The starting design is an antibody Fv modelled against human bone morphogenetic protein 10, with its heavy chain (HC) across a target loop and nearby strands and its light chain (LC) alongside.

Target sequence: NAKGNYCKRTPLYIDFKEIGWDSWIIAPPGYEAYECRGVCNYPLAEHLTPTKHAIIQALVHLKNSQKASKACCVPTKLEPISILYLDKGVVTYKFKYEGMAVSECGCR

Starting design: VH: QVQLQQSGPRLVRPSQTLSLTCAISGDSVSSSSAIWSWIRQSPSRGLEWLGRTFYNYKWLDDYAVSVKSRITVNPDTSRNQFTLQLNSVTPEDTALYYCARKDFRSPVLHLFFDYWGQGTLVTVSS VL: QSALTQPASVSGSPGQSITISCTGTSSDIGGDDGVSWYQQHPDKAPKVLLYEDSKRSSGVSSRFSGSKSGNTASLTISGLQAEDQADYHCSSITKGGRQVFGGGTKLTVL

This is the structural model for those sequences.
């Protein structure tokens, strides 16, 4: 029950102009991609859907931090966004451009 | 609250240019990825999308193939409005004309037109 | 003309359920972005009822429901009321992000 920087989904707005993707993405100008931030300390909460490997790694780290690193806080589910973009100069619509936004974070 | 207010003539002679204006309040014509469209409606054709203009780092426009050679949709940022020009009209261009917004800033609102003007019935006849 | 085909008219009595169909090619209607439905009363602009085949717009009664099977989308109005008398239009998004519409269906409440 320790409070802290546990693994969680954190807001991360992406401005396509800032990353140079505005050269081909016409709309939207940006979107909420989120990121996974925080630590995976033993015991790993069930909502973080830890793998058996992540649990073992966290236990090894707890017993001897020099022997293993902590499990990683990473996206476990991703969602698409819709875009208008240029495909060889032609305006094209993609309803599900996959892998763009985090919906769930977990320890892996 | 967004409102779209249309203005323009209701009678146009064949071969002339049809010009309509859509004034915007509650939003900006230059808001990134707010898409401003003209749509017309007639008994024989139903609702027919004509064209759009929108701003995303630059102005972009796109027109229906059926009218592509005759249509221009122009934004006017100083008056916060956009216009339709349709050249060389014939009686087949007689219709109820609407302006409408589609919001590509939203993951959902880009799927439909959320705000419409009140409509302008334009008759093309001699 | 219209990329999407709707019946020209349908009718029903108060309290009944009616269904309006919307059919197109797989490229016009088969996509994941789905079909939107608009209600249009006389002398008024269209107003969106449903999007993504079955999702209701804000403030829309649960009497309006939608589905899609193959290349046919359906709008169902249950518990028909006099105020449901209107024109109904289906719509989808093309590969270029343009909107296409059905020819429209006039619903008469008897």
């Amino acid at each position: 029950n320790a409070k802290g920087n546990y693994c969680k989904r954190t807001p991360l707005y992406i401005d396509f102009k800032e990353i140079g993707w505005d050269s081909w993405i016409i709309a939207p100008p940006g979107y909420e991609a989120y990121e996974c931030r925080g630590v995976c300390n033993y015991p790993l909460a069930e909502h973080l859907t830890p793998t058996k490997h992540a649990i073992i790694q966290a236990l090894v780290h707890l017993k001897n931090s020099q022997k293993a690193s902590k499990a990683c806080c990473v996206p476990t589910k991703l969602e698409p966004i819709s875009i208008l973009y240029l495909d060889k100069g032609v305006v094209t619509y993609k309803f599900k451009y996959e892998g763009m936004a985090v919906s769930e974070c977990g320890c892996r | 609250q967004v409102q779209l207010q249309q203005s323009g003539p209701r009678l146009v002679r064949p071969s002339q240019t049809l010009s309509l204006t859509c004034a915007i309040s509650g939003d900006s014509v230059s808001s990134s990825s707010a898409i401003w469209s003209w749509i017309r409606q007639s008994p024989s054709r139903g609702l027919e999308w004509l064209g759009r203009t929108f701003y995303n780092y630059k102005w972009l426009d796109d027109y229906a193939v059926s009218v592509k050679s005759r249509i221009t949709v122009n934004p006017d940022t100083s008056r916060n409005q956009f216009t339709l020009q349709l050249n060389s009209v014939t009686p087949e261009d007689t219709a109820l004309y609407y302006c409408a917004r589609k919001d590509f800033r939203s993951p959902v609102l880009h799927l439909f037109f959320d705000y419409w003007g009140q409509g302008t019935l334009v008759t093309v006849s001699s | 003309q219209s990329a999407l085909t709707q019946p020209a008219s349908v009718s029903g009595s108060p309290g009944q359920s009616i269904t309006i169909s919307c059919t197109g090619t797989s490229s016009d209607i088969g996509g994941d972005d789905g079909v939107s439905w608009y209600q249009q009363h006389p002398d008024k602009a269209p107003k969106v009822l449903l999007y993504e085949d079955s999702k209701r717009s804000s403030g829309v009664s649960s009497r309006f429901s939608g589905s899609k099977s193959g290349n046919t989308a359906s709008l169902t109005i249950s518990g028909l009321q006099a105020e449901d008398q209107a024109d109904y239009h289906c719509s989808s998004i093309t590969k270029g992000g343009r909107q296409v519409f059905g020819g429209g269906t006039k619903l008469t409440v008897l």

Binder residues carry HC or LC, and all others are the target's. Numbering is sequential along each chain. HC CDR2 lies against I26, HC F104 in CDR3 bridges the loop at A27 and the strands at L84 and Y93, and the LC gathers around Y93 and F95. Structures and effects on binding alike are a model's computed judgments, not measurements.

What do HC S33M, HC F104L, LC E52W and LC T94V do together? Predicted affinity is far lower. The replacements shrink the bridging ring and add bulk where HC S33 met A27 and LC E52 met F95, but no reliable pose emerges to show which matters.

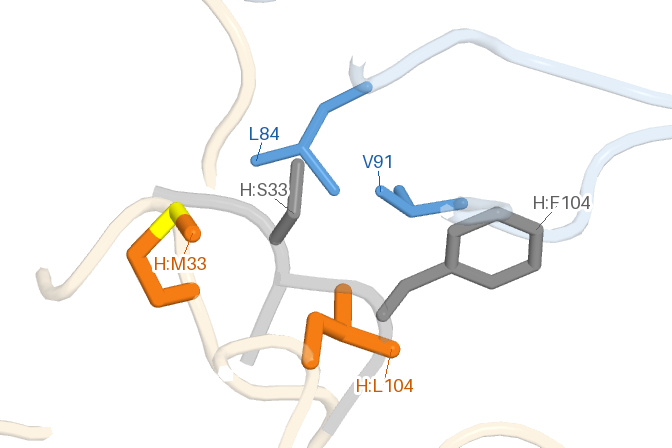
HC F104L and HC S33M near L84 and V91, with the old binder laid onto the new pose (old side chains gray, new orange, target blue). Each close-up shows one of several predicted models, with close polar atoms joined by dashes; the description keeps to bonds found in a majority of the models.

How does HC F104L fare with HC Y57L, LC K95R and LC G96N? Predicted binding is about unchanged, so the start remains the running best. HC L104 keeps only A27 and L84, and HC L57 loses K17 and D22. A shift brings HC CDR2 against V91, perhaps compensating.

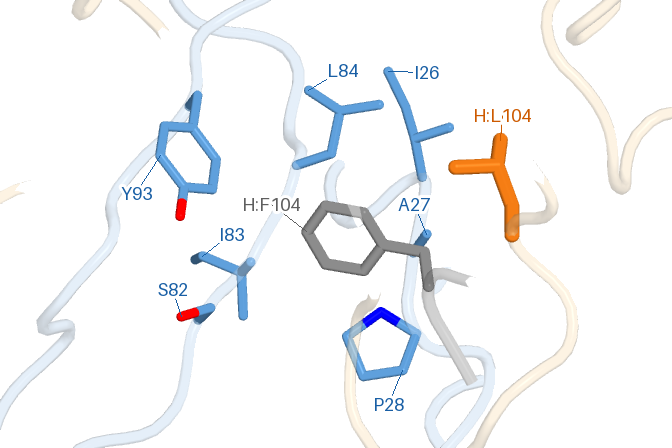
HC F104L beside A27, L84 and Y93.

And HC F104L with HC Y57G, LC D32F and LC K95R? Predicted affinity holds roughly level, and nothing is kept. In a different pose, HC G57 has no lasting contact, while LC F32 in CDR1 trades a salt bridge with K96 for packing against Y93.

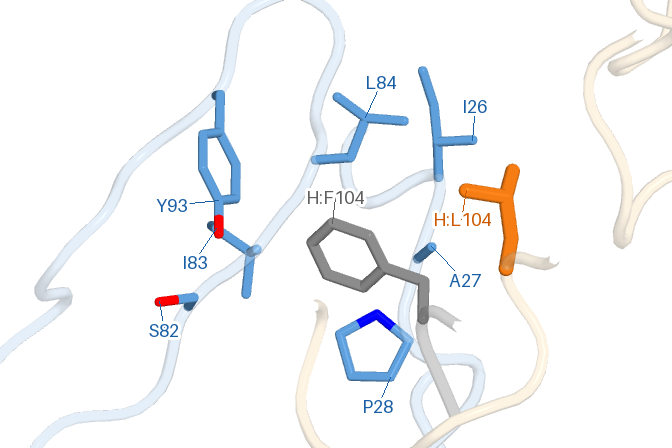
HC F104L among A27, P28, L84 and Y93.

What comes of HC K102I with LC K95E? Predicted binding is sharply reduced. Of these CDR3 lysines, only LC K95 held the target steadily, at T92 and the Y93 backbone. The new pose is too uncertain to explain the loss.

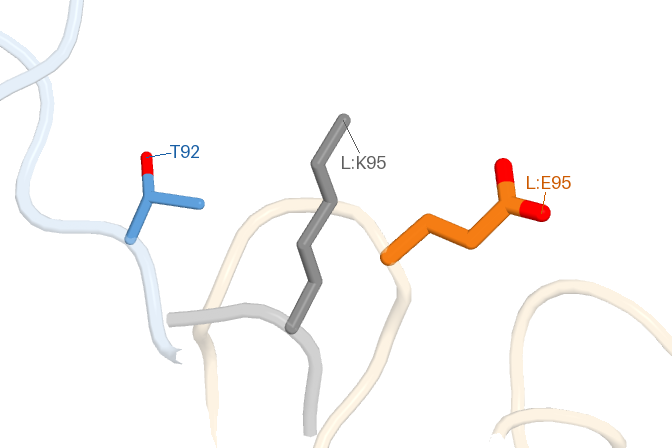
LC K95E beside T92.

What if LC K95E accompanies LC D32F? Predicted affinity is lower. Phenylalanine cannot form the salt bridge to K96, though without a trustworthy pose the cause stays open.

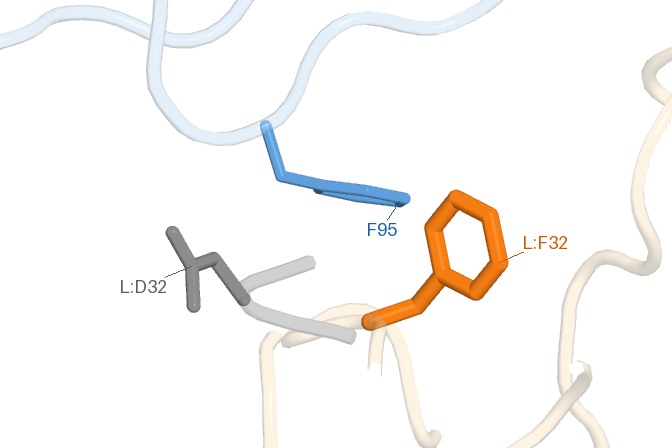
LC D32F near F95, with the old binder laid onto the new pose.

How about HC H110D and LC D32R? Predicted affinity falls steeply, with no dependable pose. HC H110 in CDR3 hydrogen-bonded to S82 and Y93, and LC R32 may repel K96, which the aspartate attracted.

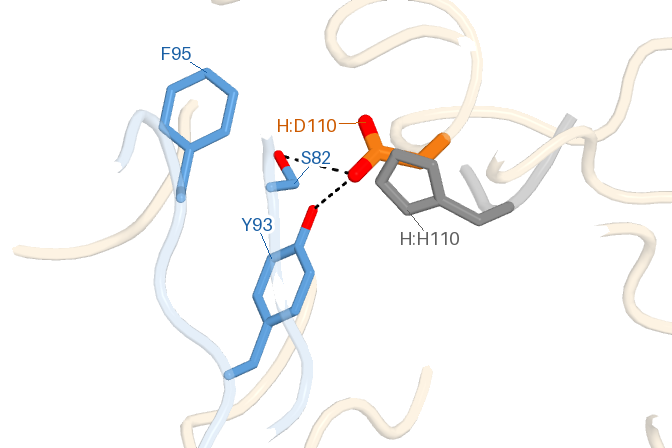
HC H110D near S82, Y93 and F95.

What follows from HC S32Y, HC N56I, LC D32L and LC D33V? Predicted binding is greatly reduced. Placement is uncertain, but these hydrophobic side chains can reproduce neither the HC N56 hydrogen bond to the I26 backbone nor the K96 salt bridge.

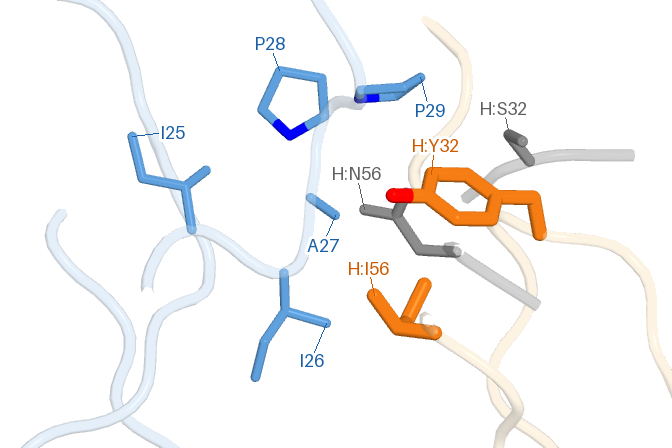
HC N56I and HC S32Y along I25 to P29.

Does pairing HC S32V with LC K95L matter? This design has much lower predicted affinity. HC S32 in CDR1 rested on P29 and LC K95 on T92, and the model cannot reliably place their replacements.

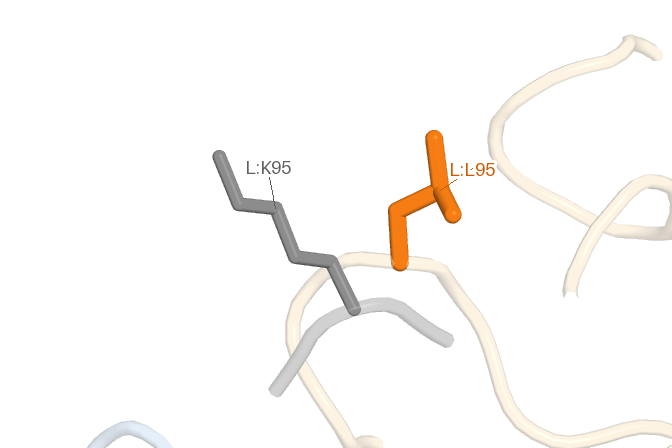
LC K95L, with the old binder laid onto the new pose and no target residue close enough to draw.

What do HC Y57W and HC L60I do in CDR2? Predicted affinity is slightly higher, making this the running best. HC I60 still meets I26, while the broader tryptophan keeps K17 and D22 and reaches P29, possibly explaining the small gain.

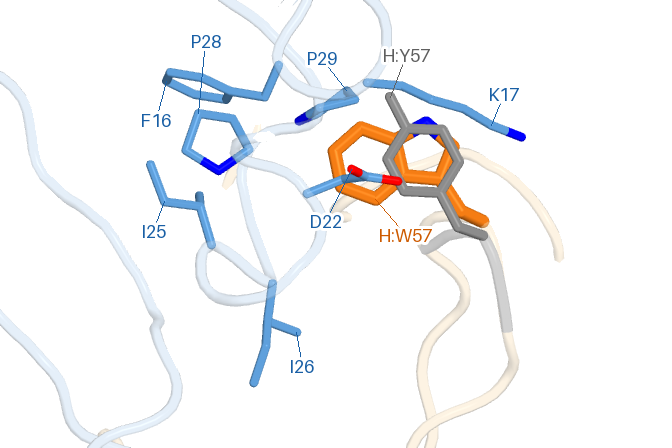
HC Y57W near K17, D22 and P29.

What happens on adding HC N56H, HC F104L, LC D32F and LC K95E? Predicted binding is improved, and all four carry forward. The pose shifts, and HC H56 hydrogen-bonds to the backbone of D22 and I25 instead of I26. LC F32 lies against Y93 and F95, HC L104 keeps only A27, and LC E95 just grazes T92. The same LC pair lowered predicted affinity earlier, so context appears to matter.

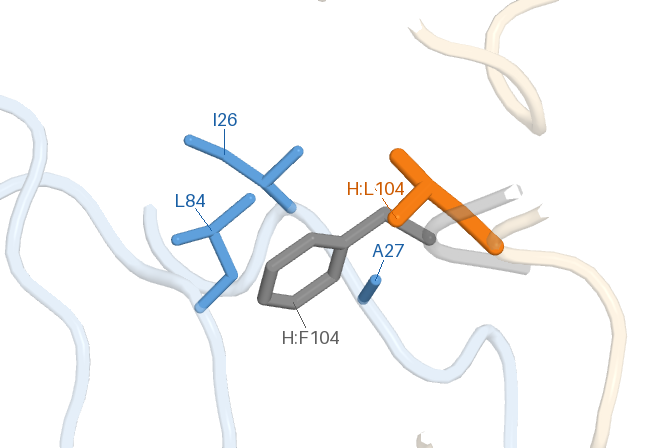
HC F104L near I26, A27 and L84, with the old binder laid onto the new pose.

How do HC R105S and LC G96N, in the CDR3 loops, compare? Predicted affinity is higher, and both join the running best. HC position 105 only brushes P29 either way. LC N96 hydrogen-bonds to the V91 backbone, LC E95 pairs its backbone with that of Y93, and HC L109 gains L84. A closer fit along the strands may be responsible, though neither replacement is tested alone.

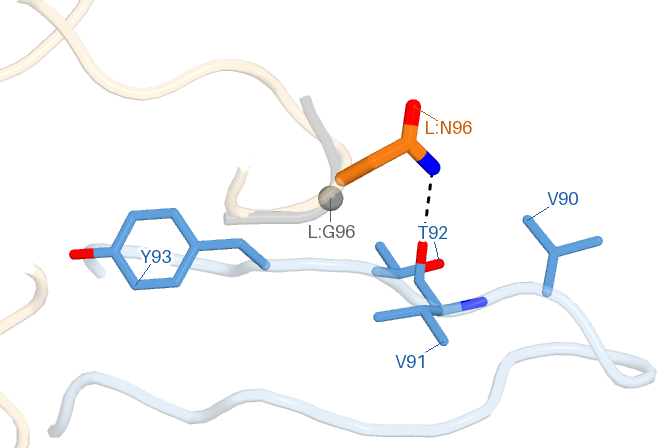
LC G96N beside V90, V91, T92 and Y93.

What about HC W57G with LC G97A? Predicted binding is reduced. Glycine gives up the tryptophan's packing on helix residues D22 and S23. LC A97 in CDR3 hardly reaches the target, while the V91 backbone bond and the LC F32 contacts disappear.

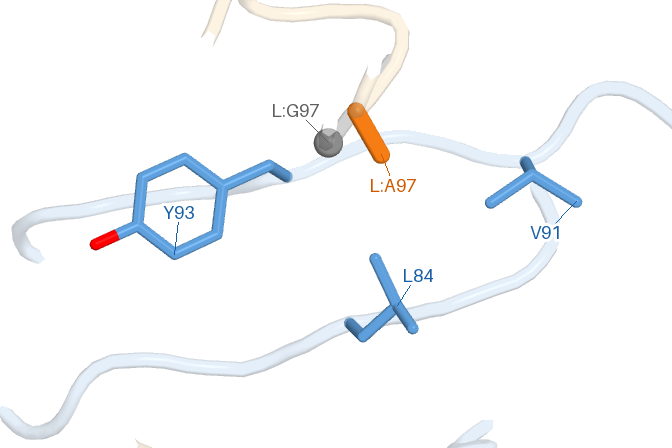
LC G97A near L84, V91 and Y93.

Where do HC F54L and HC W57D lead? They lower predicted affinity. HC L54 keeps I26 and adds V91, but HC D57 loses the helix, perhaps repelled by D22, and HC H56 loses its I25 bond.

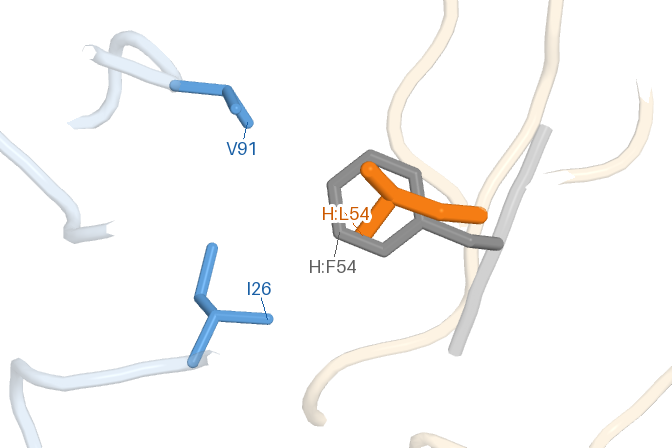
HC F54L beside I26 and V91.

How does a design with HC W57Y and LC D33Y fare? Predicted affinity drops. HC Y57 hydrogen-bonds to D22 but leaves S23. LC Y33 covers Y93 and F95 as LC F32 loses both, suggesting that the neighbouring rings compete.

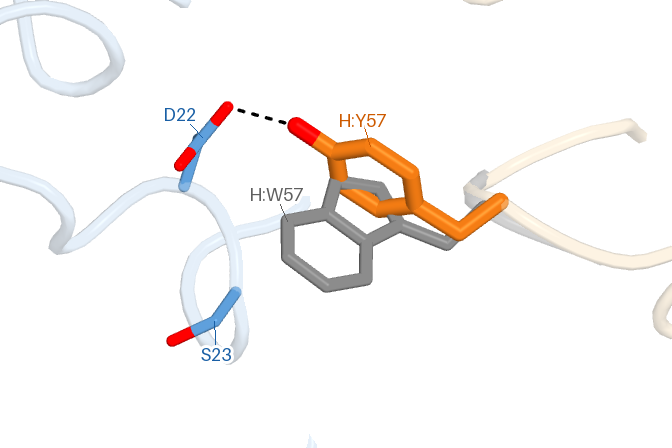
HC W57Y beside D22 and S23.

What results from HC H56N, HC W57Y, HC P107G and LC E95K? Predicted binding is strongly reduced. LC K95 keeps the Y93 backbone pairing, but the bonds to the D22, I25 and V91 backbones go, as does S23 packing. Replacing proline with glycine may also loosen HC CDR3.

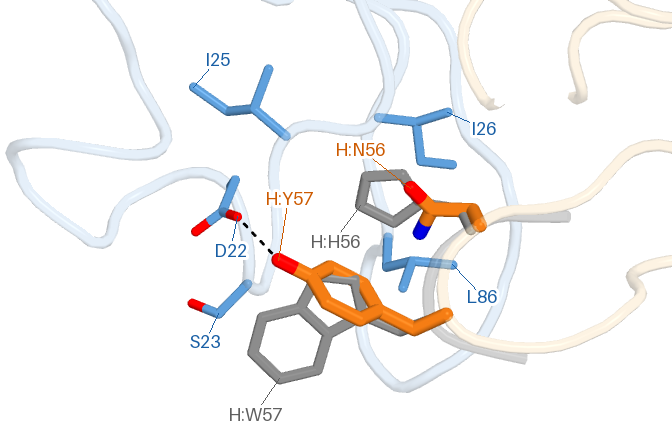
HC H56N and HC W57Y near D22, S23, I25 and I26.

And HC L109H with LC N96F? Predicted affinity is far lower. HC L109 in CDR3 spanned A27, S82, I83, L84 and Y93, a largely hydrophobic patch that probably suits histidine poorly. HC H109 instead touches I81 and makes a backbone hydrogen bond with Y93, while LC F96 trades the V91 bond for contact with V90.

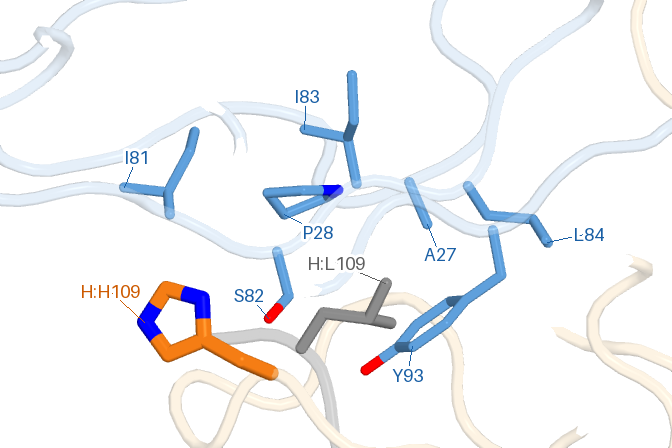
HC L109H among A27, I81, L84 and Y93.

What is the effect of HC L104T, HC S105L, HC P107K and LC D33L? Predicted binding is much reduced. Their own contacts change too little to explain it. The cost may be indirect, since HC L109 loses L84, LC F32 loses Y93 and LC N96 loses its V91 bond.

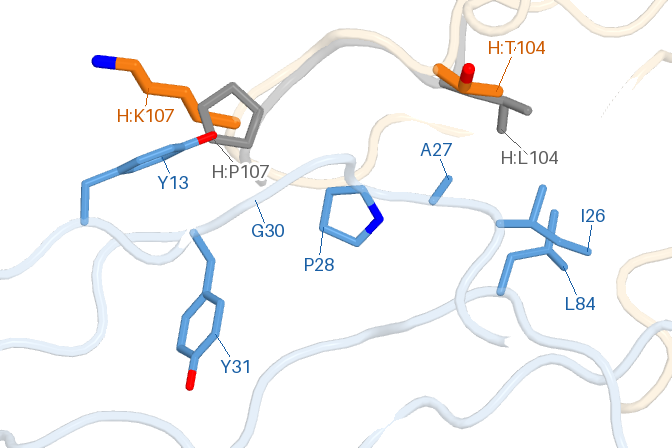
HC L104T and HC P107K near A27, P28, G30 and Y31.

Do HC S105F and LC E95T change anything? Predicted affinity declines. HC F105 still only skims P29 and LC T95 keeps the backbone pairing, but HC L109 slips off Y93 and the V91 bond breaks, which may account for it.

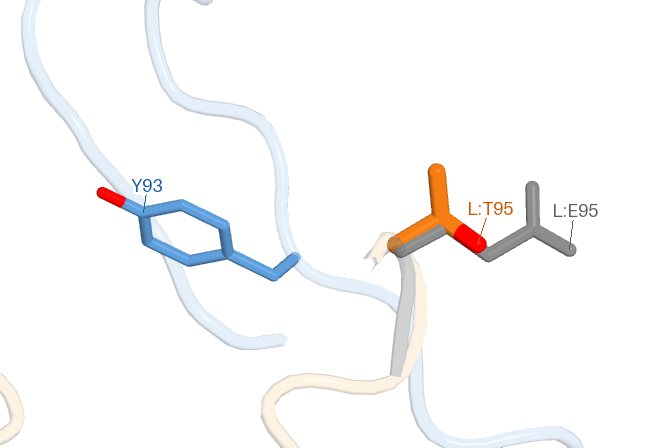
LC E95T beside Y93.

What do HC H56F and LC N96Y bring? Predicted binding is reduced. HC F56 spreads over S23 to I26 and L86, and LC Y96 meets V90, but both forfeit hydrogen bonds to the target backbone, and HC W57 loses its helix packing. The added surface apparently does not compensate.

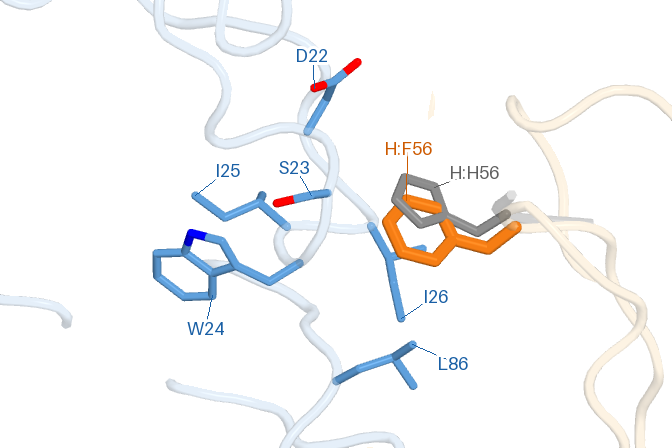
HC H56F near D22 to I26 and L86.

The best design overall carries HC N56H, HC Y57W, HC L60I, HC F104L and HC R105S with LC D32F, LC K95E and LC G96N. Its interface is confidently modelled, and its predicted affinity is far higher than the start's.

Its sequence: VH: QVQLQQSGPRLVRPSQTLSLTCAISGDSVSSSSAIWSWIRQSPSRGLEWLGRTFYHWKWIDDYAVSVKSRITVNPDTSRNQFTLQLNSVTPEDTALYYCARKDLSSPVLHLFFDYWGQGTLVTVSS VL: QSALTQPASVSGSPGQSITISCTGTSSDIGGFDGVSWYQQHPDKAPKVLLYEDSKRSSGVSSRFSGSKSGNTASLTISGLQAEDQADYHCSSITENGRQVFGGGTKLTVL

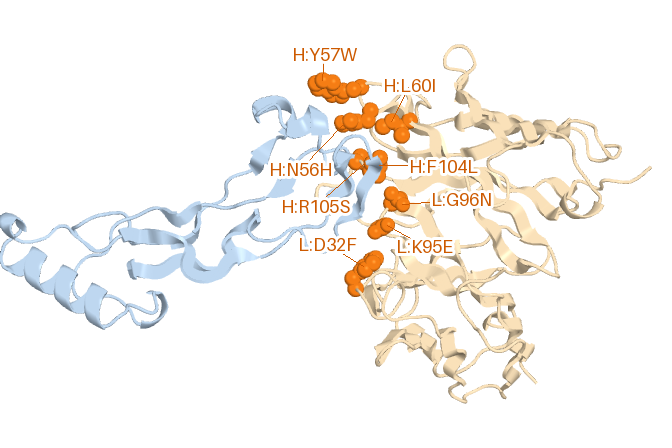
The whole complex, with the target pale blue, the binder pale orange and side chains that differ from the start as orange spheres.

Against this target, the predictions favor a hydrophobic centre flanked by hydrogen bonds to exposed backbone. Leucines suit the centre, with HC L104 on A27, HC L111 on Y93 and HC L109 spanning loop and strands. On one flank, HC H56 bonds to the D22 and I25 backbones, while the rings of HC W57 and HC F54 cover the helix and I26. On the other, the LC N96 amide bonds to the V91 backbone, LC E95 pairs with Y93 through its main chain, and aromatic LC F32 meets Y93 and F95.

The predictions disfavor bulky hydrophobic rings at HC 56 and LC 96, a polar residue at HC 109, a tiny or acidic one in place of HC W57, and a large side chain at LC 33 beside LC F32. Because the replacements come in groups, each preference is an inference that depends on the surrounding residues.